# Editing a minibinder against sirohydrochlorin chelatase

The target is sirohydrochlorin chelatase from Neobacillus drentensis, possibly a single domain of it. Enzymes of this family insert a metal ion into a tetrapyrrole ring.

Target sequence: VDRGATEITVVPLFLLAAGHIKEDIPQALSSLCERYPTINVKIKDPFGVQGKILDGIAEMVRETVTDLTPKDSVLIVGRGSSDKSIHTAFTAITKGISDRLGIEKAEVCYLAATEPRLKEGLESISVNSAGKIIVIPYLLFSGLLLKEVDHMVKIRQKLGQQIIHTSQLSKHRVIEDIIIERATEGE

The site is an exposed β-strand edge flanked by helices and loops. The binder, a 64-residue miniprotein, lays its first strand along that edge and its helix against a neighboring target helix.

Starting binder: MKKTYILILESDEIITVEDLEFVIDEAIKAILNGDSLKKIGDKKWDVEIRSRDNLFDVRIIELN

Structure prediction before any mutation:
Amino acid sequence: VDRGATEITVVPLFLLAAGHIKEDIPQALSSLCERYPTINVKIKDPFGVQGKILDGIAEMVRETVTDLTPKDSVLIVGRGSSDKSIHTAFTAITKGISDRLGIEKAEVCYLAATEPRLKEGLESISVNSAGKIIVIPYLLFSGLLLKEVDHMVKIRQKLGQQIIHTSQLSKHRVIEDIIIERATEGE
Amino acid sequence: MKKTYILILESDEIITVEDLEFVIDEAIKAILNGDSLKKIGDKKWDVEIRSRDNLFDVRIIELN
Repeated sequence: VDRGATEITVVPLFLLAAGHIKEDIPQALSSLCERYPTINVKIKDPFGVQGKILDGIAEMVRETVTDLTPKDSVLIVGRGSSDKSIHTAFTAITKGISDRLGIEKAEVCYLAATEPRLKEGLESISVNSAGKIIVIPYLLFSGLLLKEVDHMVKIRQKLGQQIIHTSQLSKHRVIEDIIIERATEGE
Repeated sequence: MKKTYILILESDEIITVEDLEFVIDEAIKAILNGDSLKKIGDKKWDVEIRSRDNLFDVRIIELN
């Protein structure tokens, strides 16, 4: 980083759109602005269920799975939250992704805090599956949660199931480009 | 001279306003000081910030 800068703008961004996150950012900003009078801190809404992000996820899936068909199934994996509004958000995310991929069989599960969990989600999506199962972790970064998804998918692969998972969202350049574009809007 | 830094924030746990304030504050200090940053590419760094029980992953992207 460049210590010679005379003015710094910081743009905090969250992928998740849980209600408490949106409400917390403005309050945190007021204290930071007092502490750093020469630093501009700009608030942007979390991405949440935005069409450009869903377009990027669909692109990532098509790069991961070259022979995608309508018989395939999609399982969206969210990290989870005790905030019940997460279910509405992931219902919209799942619908948006399934529409873009042309896949009707699409379900959602969570890694923590709410139901259904990953194990139950994998069991449910596997019932009457006619094609491949594409597991899409809605996770920004690699970490223990992504390792859990990889582990569970690998177990099923070893048993002969046609199943694959995509990478974390931050690895995909289209997603990063959308994040940068969002941060610079209104400049 | 103006610099813009995008902070992409993610936590494994439910977070509070105090956690957010602390994490953004620590990220600003890391940008100004240069310590703690793990360079992951051109004008891109990662840092892990712990606020109480919450671990935050922060990616910092410097814009031109």

All the complexes here are computer models, and every outcome is a prediction drawn from them rather than a measurement. Each design is compared with the template, the best sequence up to that point.

## Asp12→Asn

Replacing Asp12, in the binder loop after the first strand, with Asn is expected to help. The aspartate only grazes target Arg79, whereas the asparagine rests against it. Elsewhere, binder Ile14 reaches target Ala18, and binder Leu20 meets target Ile25.

Removing a negative charge near an arginine may seem costly, but the aspartate forms no salt bridge here. A neutral amide of similar size is probably easier to bury. This design becomes the template.

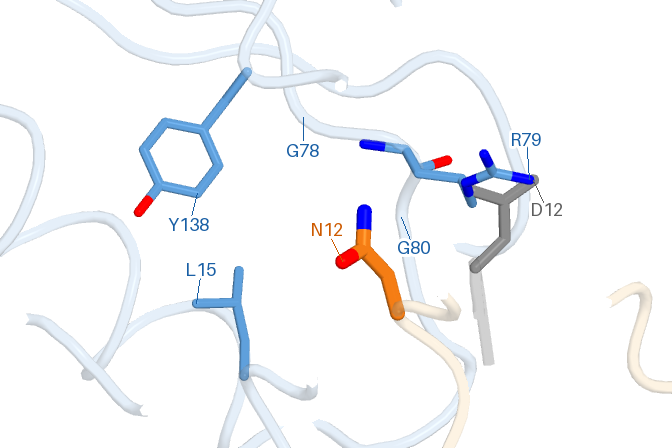
Asp12→Asn near target Leu15, Arg79 and Tyr138, with the old side chain in gray, the new one in orange and target residues in blue. Dashes in these pictures mark polar contacts in a single prediction; the description keeps to bonds found in a majority of the models.

## Ile8→Trp

Tryptophan at position 8, in the binder's first strand, is predicted to be tolerated, ranking about level with the template. Isoleucine contacts target Leu13, Phe141 and Ile179. The larger ring gives up Leu13, keeps the other two and extends to Leu140, Ser170 and Ile175.

The binder's N-terminus also pairs differently: its Met1 and Lys3 make new backbone hydrogen bonds to the target strand, while its Tyr5 loses one to target Glu7. This rearrangement may offset the added packing. The template keeps Ile8.

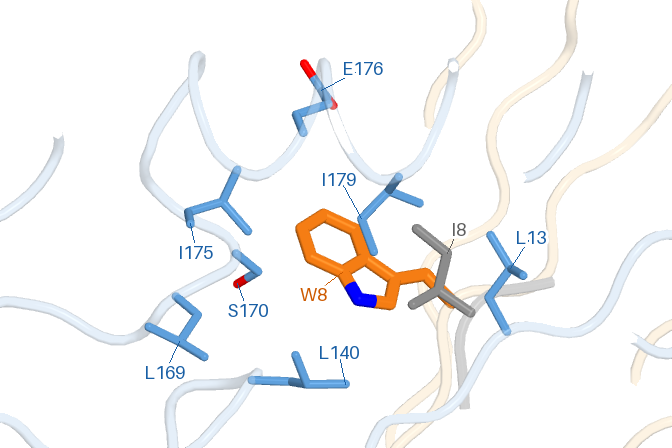
Ile8→Trp among target Leu13, Leu140, Ser170, Ile175 and Ile179.

## Ile28→Val

Shortening Ile28 in the binder helix to Val gives a predicted loss. Isoleucine touches both Ile8 and Tyr36 of the target, but valine, one carbon smaller, reaches only Tyr36. It probably leaves a gap between the target's strand and helix, and the edit is dropped.

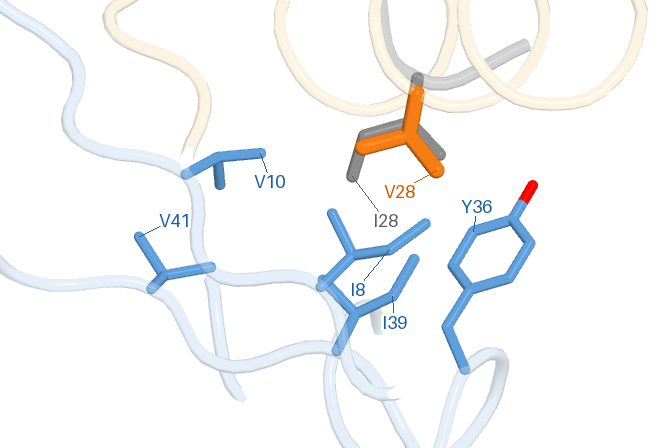
Ile28→Val beside target Ile8, Val10 and Tyr36.

## Ser11→Thr/Ile15→Val

With Thr at 11 and Val at 15, both in the binder loop, the design is a better predicted binder. Ser11 merely brushes target Leu13, Phe14 and Leu15, while threonine, with its extra methyl group, settles against Phe14. Ile15 contacts target Phe14 and Ile21. Val15 keeps Phe14 and adds backbone hydrogen bonds with target Leu16 and Ala18.

Binder Ile14 also gains target Leu16 and Ala17, although binder Arg59 loses a salt bridge to target Glu176. The two loops seem to fit more closely, but the credit cannot be divided between the edits. Both enter the template.

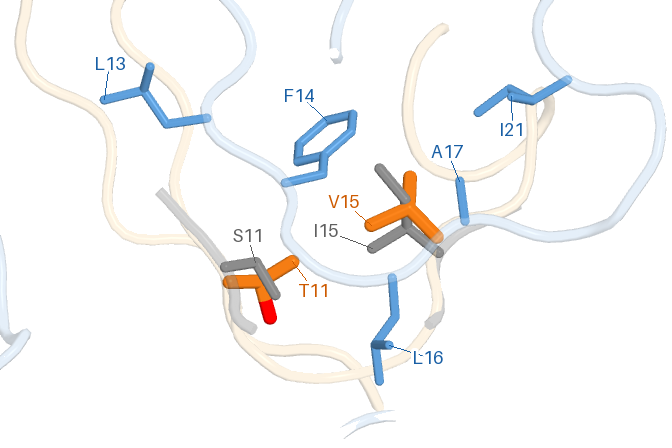
Ser11→Thr/Ile15→Val with target Leu13, Phe14, Leu16, Ala17 and Ile21.

## Thr4→Ser

Changing Thr4 to Ser, at the start of the binder's first strand, is predicted to be advantageous. Threonine hydrogen-bonds to target Glu7 and packs against it, and serine retains just the hydrogen bond.

The local contacts do not explain the gain. Farther away, binder Glu10 trades a hydrogen bond to the backbone of target Leu140 for a salt bridge with target Arg79, and binder Leu32 meets target Gly4. The strand may therefore sit a little differently. Ser4 is carried forward.

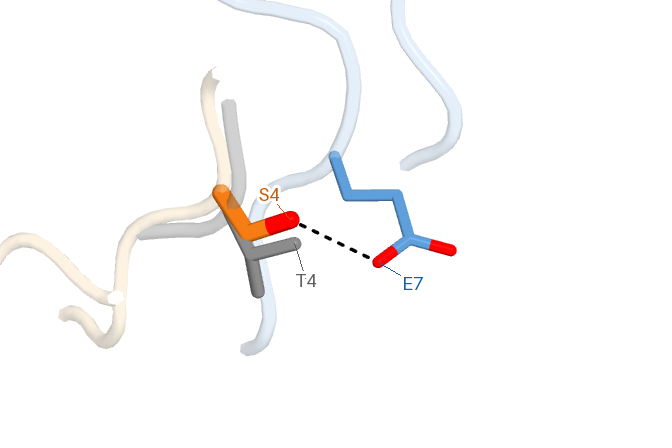
Thr4→Ser next to target Glu7.

## Glu13→Lys/Asp57→Glu

This pairing of Lys13 in the binder loop with Glu57 in its fourth strand ranks lower. Glu13 hydrogen-bonds to target Ser81 and Ser82, including the backbone of Ser82. Lysine cannot accept hydrogen bonds through its side chain, and it only skims target Leu16. Glu57 preserves the aspartate's salt bridge to target Arg79 and contact with Phe141.

The bridge from binder Glu10 to target Arg79 also disappears, as does the contact of binder Ile8 with target Phe141. Lys13 is the likelier cause, though the edits are not separated here. Neither is kept.

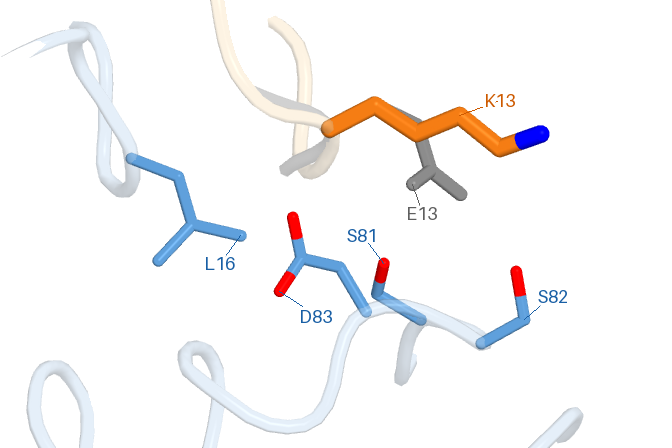
Glu13→Lys near target Leu16, Ser81, Ser82 and Asp83.

## Tyr5→Ile/Asn33→Lys

Putting Ile at position 5 of the binder strand and Lys at position 33 of its helix brings a large predicted loss. Ile5 maintains the backbone pairing with target Glu7 and Thr9 but lacks the tyrosine's contact with target Ala5. Neither residue at 33 touches the target steadily.

Packing weakens along the strand: binder Ile6, Leu7 and Ile8 lose target Ile180, Ile8 and Leu13, respectively. New backbone hydrogen bonds from binder Thr11 to target Leu13 and Leu15 do not compensate. The aromatic ring may help seat the strand, but an effect of Lys33 cannot be excluded. The template is unchanged.

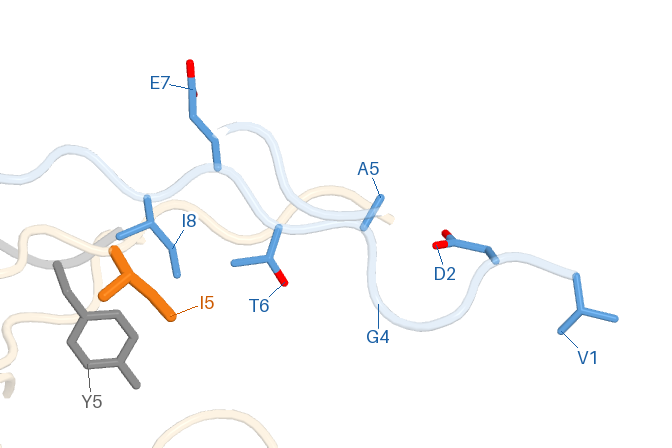
Tyr5→Ile beside target Val1, Ala5, Glu7 and Ile8.

## Asn54→Glu

Glutamate in place of Asn54, in the binder's fourth strand, is expected to hurt. Neither side chain has a lasting target contact, so there is no direct explanation. However, binder Asn12 and Glu13 lose hydrogen bonds to target Ser81 and Ser82, respectively, which suggests an indirect disturbance of the loop. Asn54 stays.

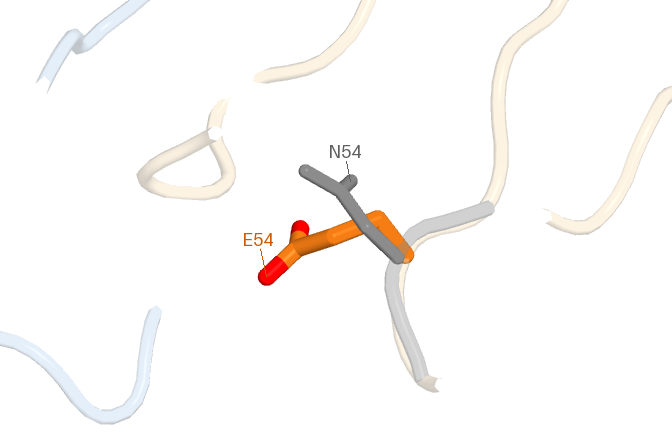
Asn54→Glu, with no target residue close enough to be drawn.

## Glu13→Gly

Glycine at loop position 13 makes a poorer predicted binder. The glutamate's hydrogen bonds to target Ser81 and Ser82 vanish, leaving glancing contact with Leu16 and Ser81. Binder Asn12 also exchanges its hydrogen bond with target Ser81 for one to the backbone of Arg79.

Glycine and lysine both remove the carboxylate, so its hydrogen bonds plausibly anchor this loop. Glycine may add unwanted flexibility too. The template retains Glu13.

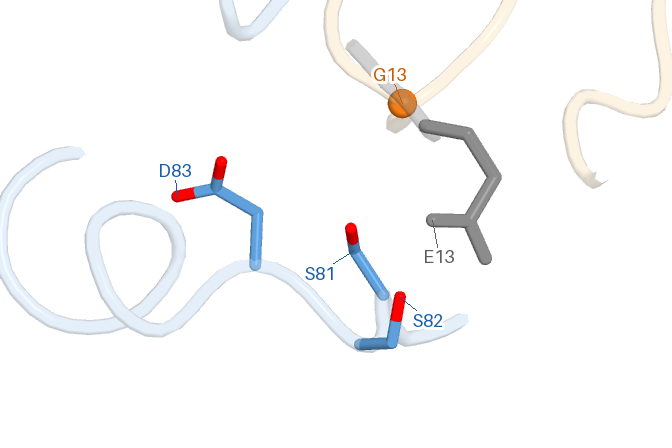
Glu13→Gly facing target Ser81, Ser82 and Asp83.

## Leu20→Phe

The design with Phe replacing Leu20 in the binder helix ranks lower. Leucine lies against target Phe14 and Ile25. Phenylalanine keeps Ile25 and reaches Pro12 and Ile43, but leaves Phe14.

Other contacts go as well, including binder Ile8 with target Phe141 and the bridge from binder Glu10 to target Arg79. The rigid ring may fill its own pocket at the price of shifting the binder. It is not adopted.

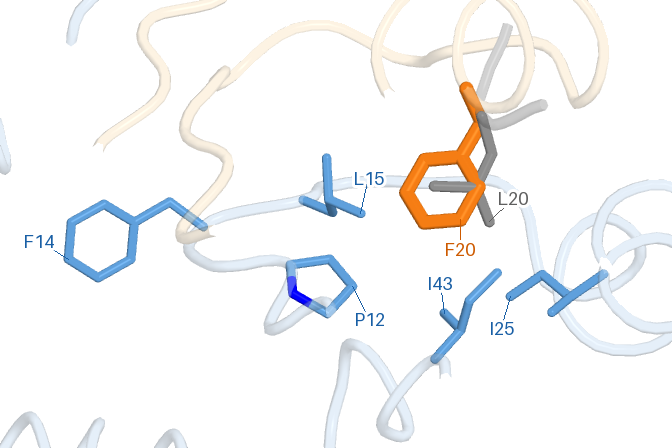
Leu20→Phe among target Pro12, Phe14, Ile25 and Ile43.

## Val15→Met

Methionine at position 15 of the binder loop is predicted to be strongly damaging. In the current template, valine contacts target Phe14 and Ile21, and its backbone hydrogen-bonds with Leu16 and Ala18. Methionine holds on to Ile21 alone.

Binder Leu20 and Phe56 also lose target Phe14, and binder Ile14 loses target Leu16. A short, β-branched residue probably holds the backbone in a pairing shape that the long, flexible methionine does not support. Val15 remains.

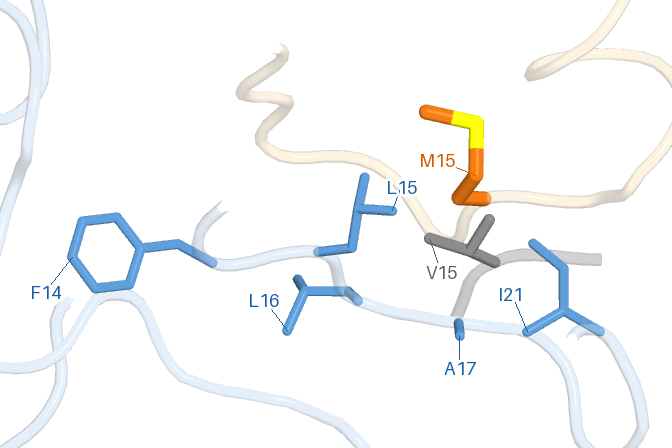
Val15→Met with target Phe14, Leu16, Ala17 and Ile21.

## Asn12→Asp/Asp57→Ile

Restoring Asp12 in the binder loop while placing Ile at 57 in the fourth strand is expected to hurt. Asn12 now contacts target Arg79 and Ile86, and its backbone hydrogen-bonds to Ser81. Aspartate only grazes Arg79 and Phe141. Ile57 has no steady target contact, forfeiting both the salt bridge to Arg79 and the packing on Phe141.

Binder Glu10 also loses target Arg79, and binder Glu13 loses target Ser81. The result agrees with the earlier preference for Asn12, so the cost of Ile57 alone is unknown. Both edits are discarded.

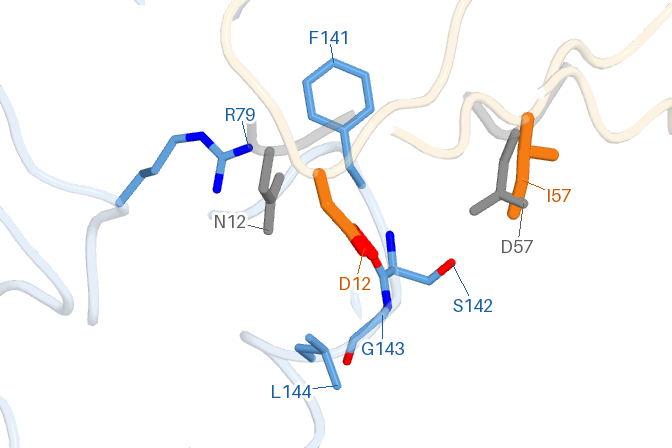
Asn12→Asp/Asp57→Ile near target Arg79, Phe141 and Ser142, with the old binder laid onto the new pose.

## Asn12→Ser

A predicted loss follows when binder Asn12 becomes Ser. Serine preserves the contact with target Arg79 and the backbone hydrogen bond to Ser81, but falls short of Ile86. Together with the aspartate results, this suggests that the position needs asparagine's reach as well as its neutrality. Asn12 stays in the template.

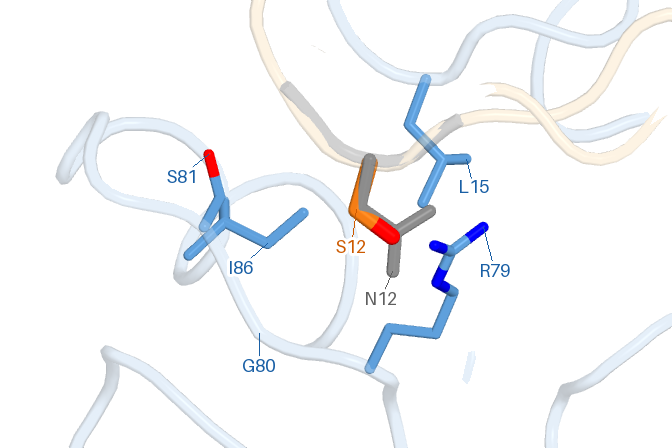
Asn12→Ser beside target Arg79, Ser81 and Ile86.

## Glu10→Asn

Asparagine at position 10, near the end of the binder's first strand, yields a poorer predicted binder. It still lies against target Leu140 and Phe141 but, being uncharged, cannot form the glutamate's salt bridge with Arg79.

Binder Asn12 and Glu13 also lose hydrogen bonds to target Ser81 and Ser82, respectively. The bridge may help align the two loops, and Glu10 is retained.

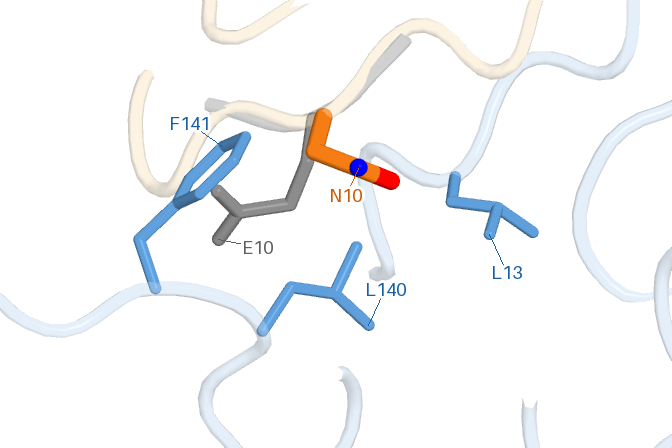
Glu10→Asn with target Leu13, Leu140 and Phe141.

## Glu21→Gln

Swapping Glu21 in the binder helix for Gln leaves the predicted ranking essentially unchanged. Glutamate contacts target Ala28 and Leu32 and forms a salt bridge with Arg35, whereas glutamine touches only Ala28.

This bridge seems dispensable, perhaps because binder Asp25 also pairs with target Arg35. With no predicted gain, the template keeps Glu21.

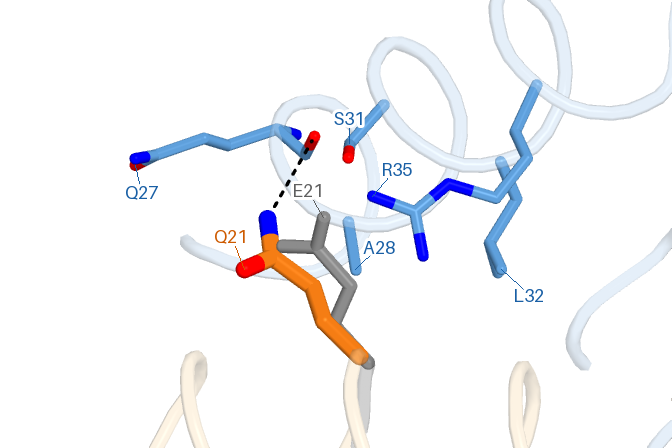
Glu21→Gln facing target Ala28, Ser31, Leu32 and Arg35.

## What the predictions favor

The best design overall carries Thr4→Ser/Ser11→Thr/Asp12→Asn/Ile15→Val. It is a far better predicted binder than the starting sequence, and its interface is modeled with confidence.

Final binder: MKKSYILILETNEIVTVEDLEFVIDEAIKAILNGDSLKKIGDKKWDVEIRSRDNLFDVRIIELN

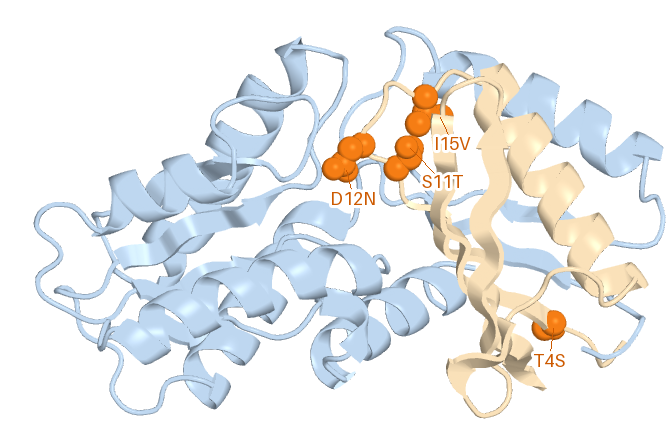
The whole final complex, with the target in pale blue, the binder in pale orange and the side chains that differ from the start as orange spheres.

The predictions favor a binder strand that pairs with the target backbone from Glu7 to Leu13, with hydrophobic side chains at binder positions 6 to 9. Tryptophan offers no advantage over isoleucine at 8. Serine is preferred to threonine at 4, and Tyr5 is worth keeping, although its replacement is tested only alongside another edit.

Around target Phe14, close fit appears to matter more than bulk. The models favor small, β-branched Thr11 and Val15, introduced together, and Leu20 in the binder helix. Binder Ile28 needs its full length to reach both Ile8 and Tyr36 of the target.

The target loop from Arg79 to Ser82 calls for polar partners: acidic side chains at binder positions 10 and 57 for the arginine, a neutral amide at 12, and glutamate at 13 for the serines. The charge at binder position 21 matters less.

The predictions argue against lengthening position 15 to methionine, enlarging 20 to phenylalanine, shortening 12 or 28, and removing the carboxylates at 10 or 13. Even a position away from the target deserves care, as the predicted loss with glutamate at binder position 54 shows.